The surface covered by the binder in this study was a helical face of a DUF2524 domain-containing protein from Bacillaceae. It mixed leucines and tyrosines with small polar residues, several acidic side chains and an arginine.

Target sequence: MATRQSVEDFLAKSSEVYDSASEQYETYLKQEHFNDPEYIEAQVKLEDLVNELNKLTLSANDQQKELLYRTRLQLQSLQNQMILKKSYQK

The binder was a nanobody of 123 residues, which began as: QVQLVESGGGLVQPGGSLRLSCAASGRGVRFFAMNWVRQPPGKGLEWVSGIDPDGSLTVYADSVEGRFTIIRDNDKKMVYLQMTSLKTEDTAVYYCAKDLFFGPELLRYLGSEGQGTQVTVSS

Structure prediction before any mutation:
């Protein structure tokens, strides 16, 4: 079973990574100071979070699973937007 | 980073109304769920309401449902809490908070969000 502290630490890390990735995506959309390596790094970090989240979910209780599922939806939504928009705009 | 500043609090009589504002700055505000939380005198934080990133889903604590309305304007980077039918139990410092989601579990991850805005409901 995932500990309360381990889930809280993961959610805090997720918020930080999501904040950074959202900033990179908005910078891309506005075409301001865009940096391909930083954008790709943000995508990698999001993928790493989803993988860590899946592992935590396996041992989470029902309340923790709800938090993790909602978090996954937000992470993957941003991932999908970043993939679709990036692929066809230079 | 996103930074948040609350305003609009004040002293009102029971049954009165107030609208709180939360001004956000920074990039990526539209990607976050936004929340209102409050701290009554001598008590811990209490989650009040949340709104998803595009504004299509709002949720309220049972104690405020039907009386409070959360609104966001992503173009202006503003979040509002329209409060009506105020009760003395609504007296608290109110804070806005951003996160990936909304709901009472947010309270476990909040650091200091700023000064908040004081709402006092008293006759």

Residues are numbered sequentially along each chain, without an antibody numbering scheme. All structures and binding outcomes were computed from modelled interfaces, and none was measured. Each variant was made from the working design, meaning the best binder so far, and compared with it.

The first variant changed binder phenylalanine 32 to glycine and phenylalanine 101 to tyrosine. Phe32 had rested against target Tyr18 and Asp19, and Phe101 against target Leu67 and Arg70. The variant was predicted to engage the target less strongly than the starting design. It could not be placed reliably, and either the lost ring or the added hydroxyl could have been responsible.

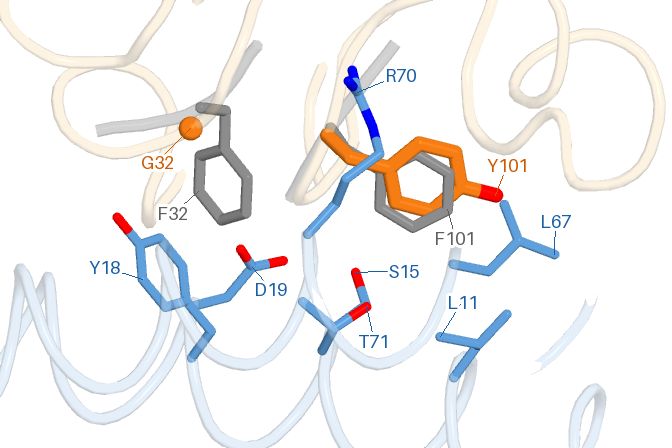
Phenylalanine 32 to glycine and phenylalanine 101 to tyrosine, with old side chains gray, new ones orange, and target residues including Tyr18, Asp19, Leu67 and Arg70 blue. Only one of the repeated predictions is pictured each time, with dashes for its possible hydrogen bonds; some don't hold up in repeat predictions, and the text doesn't count them.

The second variant changed only phenylalanine 101 to tyrosine, beside target Leu67 and Arg70. The binder was then expected to bind more loosely. No dependable binding geometry emerged, but since tyrosine adds only a hydroxyl, the site may disfavor a polar group, which is costly to bury without a partner.

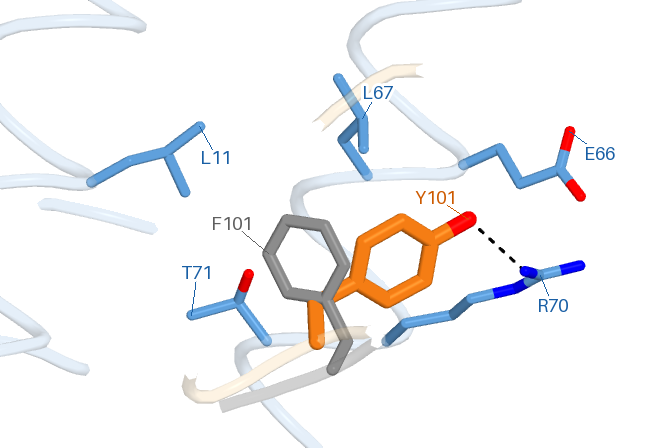
Phenylalanine 101 to tyrosine, near target Leu67, Arg70 and Thr71.

Next, arginine 30 to asparagine accompanied phenylalanine 101 to tyrosine. Binder Arg30 had only grazed target Glu26 and Leu29. With both in place, predicted engagement was worse than for the working design. The placement was uncertain, and the tyrosine alone might account for the loss.

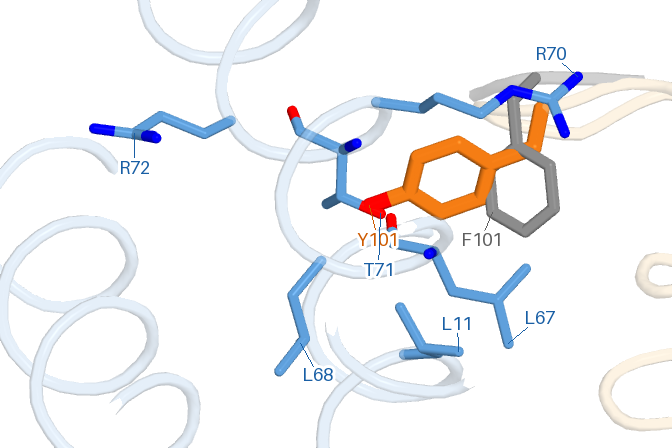
Phenylalanine 101 to tyrosine, laid onto the earlier design's pose beside target Leu67, Arg70 and Thr71.

Another variant changed arginine 27 to asparagine and leucine 100 to glutamine. Arg27 had lain against target Glu23, with a hydrogen bond to Thr27 and a salt bridge to Glu32, while Leu100 had nestled among target Ser14, Tyr18 and Gln74. The pair appeared to impair modelled binding. The new contacts were unresolved, though losing either a complementary charge or a nonpolar contact could plausibly hurt.

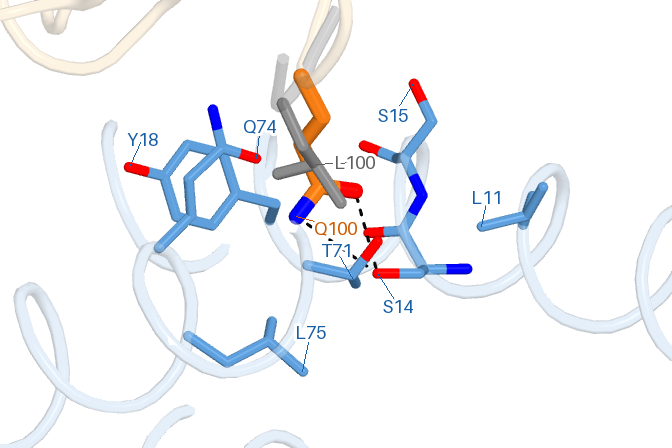
Leucine 100 to glutamine, among target Ser14, Tyr18 and Gln74.

Phenylalanine 31 to threonine was then combined with leucine 100 to asparagine. Phe31 had contacted target Tyr18, Ser22, Tyr25 and Leu78, and its backbone had hydrogen-bonded to Tyr18. This variant was computed to engage less strongly than the working design. It found no convincing position, perhaps because both hydrophobic side chains had given way to smaller, polar ones.

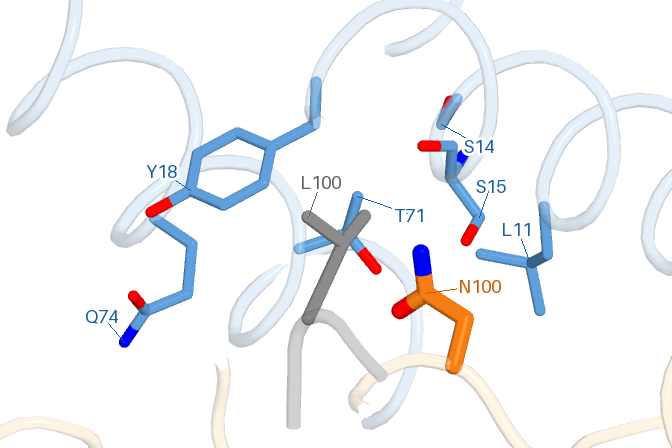
Leucine 100 to asparagine, laid onto the earlier design's pose near target Ser14, Tyr18 and Gln74.

The next substitutions were glycine 28 to lysine and phenylalanine 32 to arginine. The Gly28 backbone had hydrogen-bonded to target Glu26, and Phe32 had covered target Tyr18 and Asp19. With these adopted, the binder was predicted to hold the target more loosely. No contacts could be trusted, but adding positive charge near acidic residues was apparently insufficient when the ring was also removed.

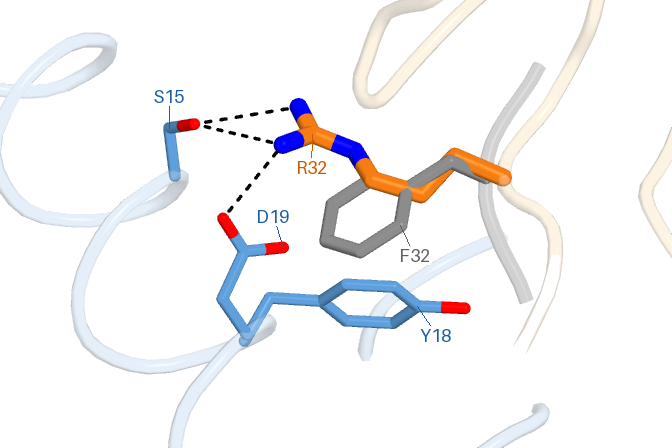
Phenylalanine 32 to arginine, beside target Ser15, Tyr18 and Asp19.

Changing phenylalanine 101 to glycine removed the side chain that had met target Leu67 and Arg70. With glycine in place, computed engagement was worse, so the starting sequence remained the working design. The binding geometry was uncertain; lost packing and a floppier loop were both reasonable explanations.

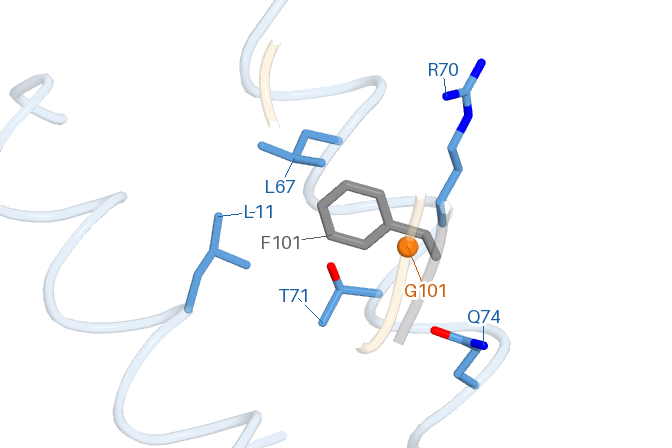
Phenylalanine 101 to glycine, near target Leu67, Arg70 and Thr71.

Phenylalanine 101 to isoleucine came together with arginine 108 to serine. Phe101 had leaned on target Leu67 and Arg70, while Arg108 had sat near the like charge of target Arg4. The pair appeared to improve predicted binding greatly, and this variant became the working design. Ile101 touched target Arg70, and Ser108 touched target Glu8. Elsewhere, binder Arg27 gained contact with target Glu26, binder Arg30 formed a salt bridge to that glutamate, and binder Asp99 hydrogen-bonded to target Ser15. Binder Gly28 lost its hydrogen bond, and binder Tyr109 left target Glu8. Relief of repulsion, a better nonpolar fit or both may have helped, but neither substitution was tested alone.

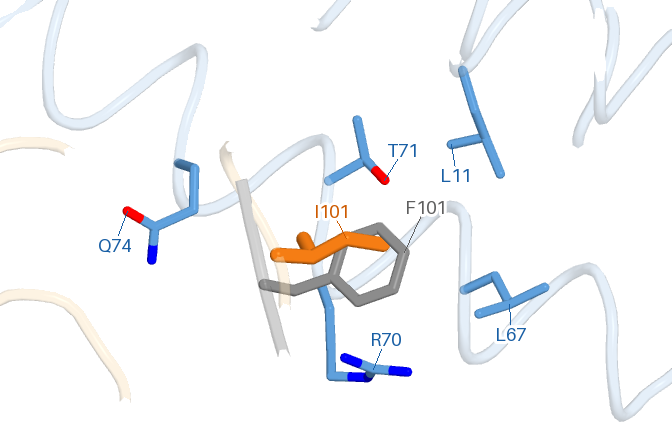
Phenylalanine 101 to isoleucine, near target Leu67, Arg70 and Thr71.

On this background, tyrosine 109 to arginine replaced a ring that had lain over target Leu11 and Ala12. The variant was predicted to engage far less strongly than the working design. Its position was unresolved, although a charged group would be expected to suit that nonpolar patch poorly.

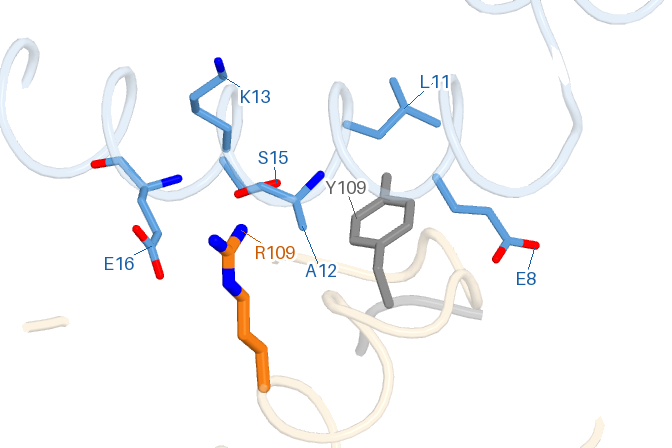
Tyrosine 109 to arginine, laid onto the earlier design's pose near target Glu8, Leu11 and Ala12.

Aspartate 99 to glutamate was paired with leucine 100 to proline. Asp99 had hydrogen-bonded to target Ser15, and Leu100 had by now reached target Ser14, Ser15, Tyr18, Thr71, Gln74 and Leu75. Once both were made, the binder was expected to bind far more loosely. No reliable complex was obtained. Proline may have distorted the loop and sacrificed packing, and the longer acid may have misplaced the hydrogen bond.

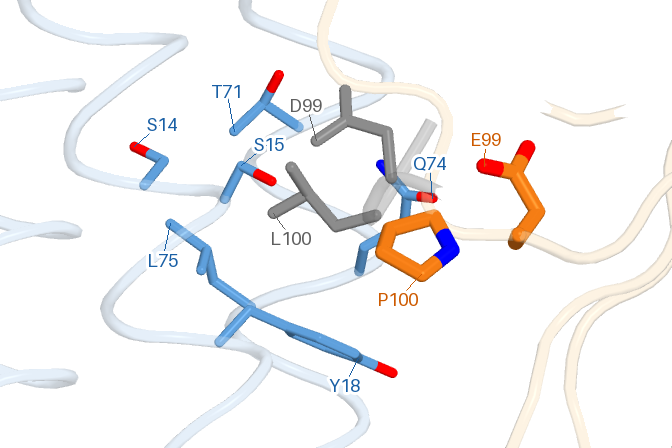
Aspartate 99 to glutamate and leucine 100 to proline, near target Ser15, Tyr18 and Gln74.

The following variant changed glutamate 105 to threonine and serine 108 to asparagine. Glu105 had touched target Leu67 and formed a salt bridge with Arg70, while Ser108 had met target Glu8. With these in place, modelled engagement was far worse. Thr105 only brushed target Leu67 and Arg70, and Asn108 only brushed target Arg4 and Glu8. New hydrogen bonds from binder Arg27 to target Thr27 and from the Leu100 backbone to target Gln74 did not compensate. Losing the glutamate's reach and charge was a plausible cause, though not isolated here.

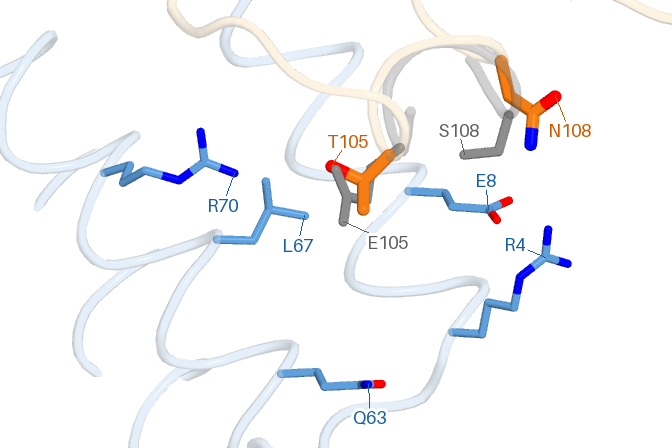
Glutamate 105 to threonine and serine 108 to asparagine, with target Arg4, Glu8, Leu67 and Arg70.

Isoleucine 101 to aspartate altered a residue that had rested on target Arg70. The substitution appeared to impair computed binding. The binder adopted a different pose, in which Asp101 hydrogen-bonded to target Gln63 instead of pairing with the arginine. Together with the tyrosine and glycine results, this suggested that position 101 preferred a substantial, wholly nonpolar side chain.

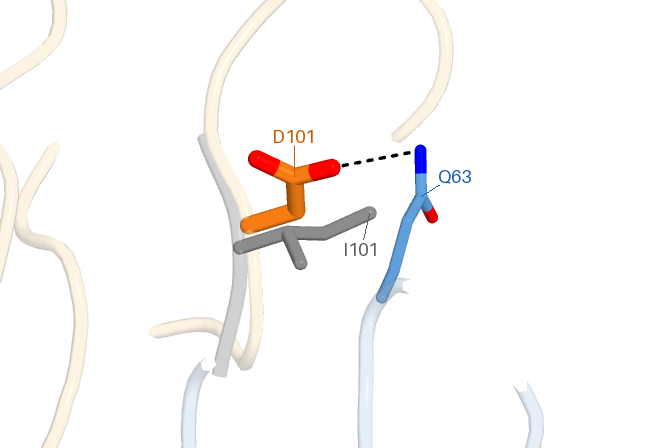
Isoleucine 101 to aspartate beside target Gln63, with the old binder laid onto the new pose.

Phenylalanine 31 to methionine was tried with leucine 100 to histidine. Phe31 had spanned target Tyr18, Ser22, Tyr25, Glu26 and Leu78, and Leu100 had sat between the helical stretches carrying target Tyr18 and Gln74. The variant was predicted to engage much less strongly than the working design. It could not be positioned with confidence, so a need for the original shapes at one or both sites remained an inference.

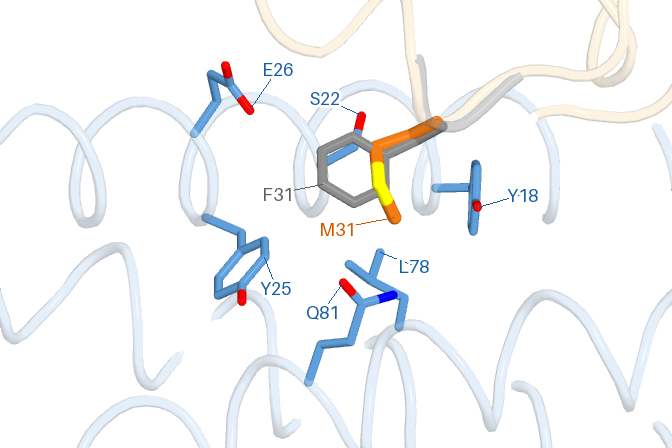
Phenylalanine 31 to methionine, laid onto the earlier design's pose near target Tyr18, Tyr25 and Leu78.

Next came phenylalanine 32 to isoleucine and aspartate 99 to threonine. The ring had contacted target Tyr18 and Asp19, and the acid had bonded to target Ser15. With both adopted, the binder was computed to bind far more loosely. Ile32 scarcely reached the ring's partners, and Thr99 made no consistent contact. Binder Gly28 regained its hydrogen bond and binder Leu106 met target Leu67, while Tyr109 traded target Ala12 for Glu8. Binder Leu100 and Ser108 lost touch with target Ser15 and Glu8, respectively. Either substitution could have unsettled the fit.

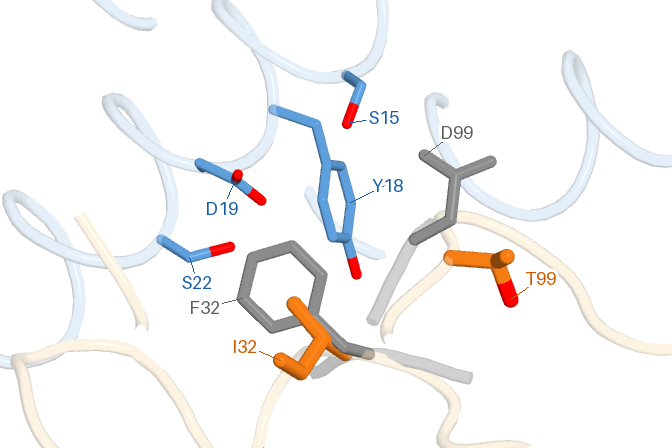
Phenylalanine 32 to isoleucine and aspartate 99 to threonine, near target Ser15, Tyr18 and Asp19.

Glycine 28 to arginine placed a long side chain where the binder had only skimmed target Ser22 and Glu26. With arginine in place, predicted engagement was far better, and the variant became the working design. Arg28 formed a salt bridge with target Asp19, hydrogen-bonded to its backbone and to Ser22, and lay along Ser22, Glu23 and Glu26. Binder Arg27 gained a salt bridge to target Glu26, while binder Pro53 and Ile101 reached target Gln74 and Thr71, respectively. Arginine probably suited this acidic stretch by supplying length, charge and hydrogen-bond donors together. The earlier lysine here had been accompanied by the loss of Phe32, so it had not tested positive charge cleanly.

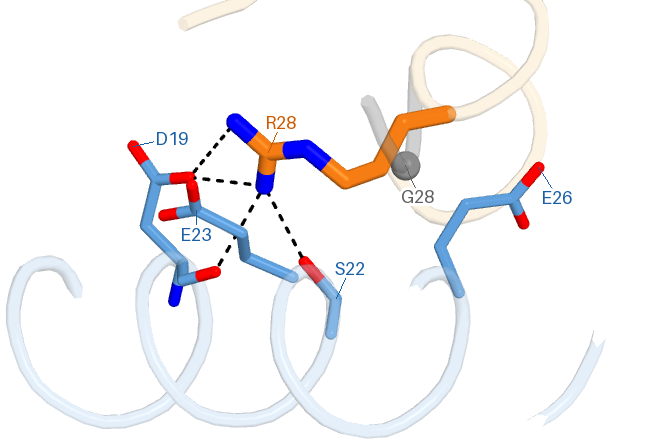
Glycine 28 to arginine, with target Asp19, Ser22, Glu23 and Glu26.

Serine 108 to asparagine was then made alone, at the contact with target Glu8. It appeared to have essentially no effect on predicted binding, and serine was retained. Asn108 kept the contact and added a hydrogen bond to Glu8, which may merely have replaced bonds to water. Although the background differed, this pointed toward threonine 105 as the cause of the earlier paired loss.

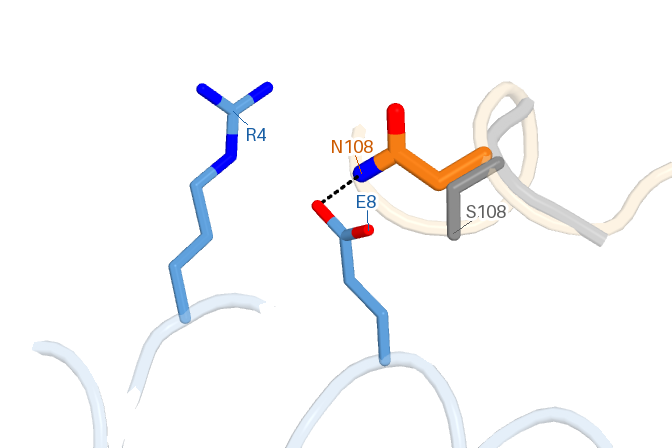
Serine 108 to asparagine, beside target Arg4 and Glu8.

Glutamate 105 to aspartate shortened a side chain that had lain against target Leu67. The variant was predicted to engage far less strongly than the working design. No trustworthy contacts were available to explain so large an effect. Because charge was preserved, and threonine was also shorter than glutamate, reach seemed the likeliest requirement.

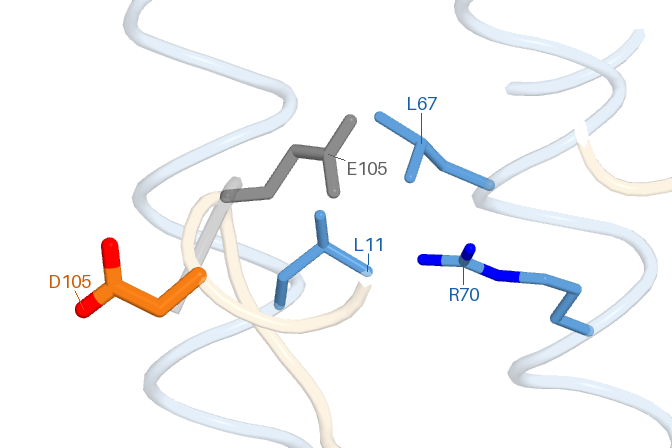
Glutamate 105 to aspartate, near target Leu11, Leu67 and Arg70.

The best design overall carried glycine 28 to arginine, phenylalanine 101 to isoleucine and arginine 108 to serine. Its interface was modelled with confidence, and its predicted binding was far better than at the start.

Its sequence was: QVQLVESGGGLVQPGGSLRLSCAASGRRVRFFAMNWVRQPPGKGLEWVSGIDPDGSLTVYADSVEGRFTIIRDNDKKMVYLQMTSLKTEDTAVYYCAKDLIFGPELLSYLGSEGQGTQVTVSS

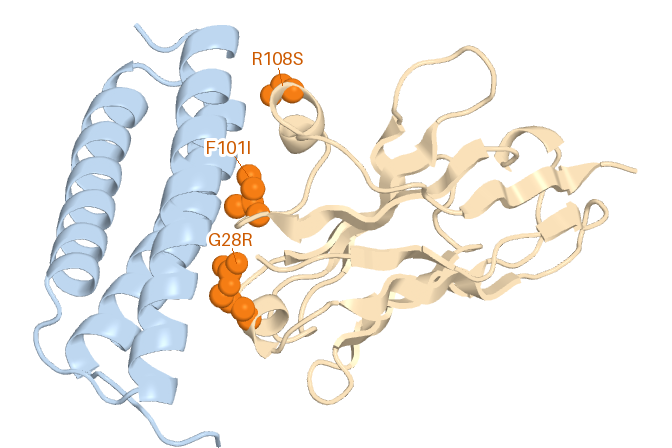
The whole final complex, with the target pale blue, the binder pale orange and the side chains that differ from the start as orange spheres.

The predictions favored a binder with a hydrophobic center. Binder Phe31, Phe32 and Leu100 gathered around target Tyr18, Ile101 met target Leu67, Arg70 and Thr71, and Tyr109 covered target Leu11 and Ala12. The case for aromatic rings at 31 and 32, leucine at 100 and the aspartate at 99 that bonded to target Ser15 rested on paired substitutions only. Around this center, the models favored positive charge toward target Asp19 and Glu26, most clearly arginine at 28, alongside binder Arg27, Arg30 and Lys98. They also favored the full length of glutamate at 105 and accepted either neutral serine or asparagine at 108. They argued against polar groups or glycine at 101, arginine at 109, shorter side chains at 105 and, less certainly, positive charge near target Arg4.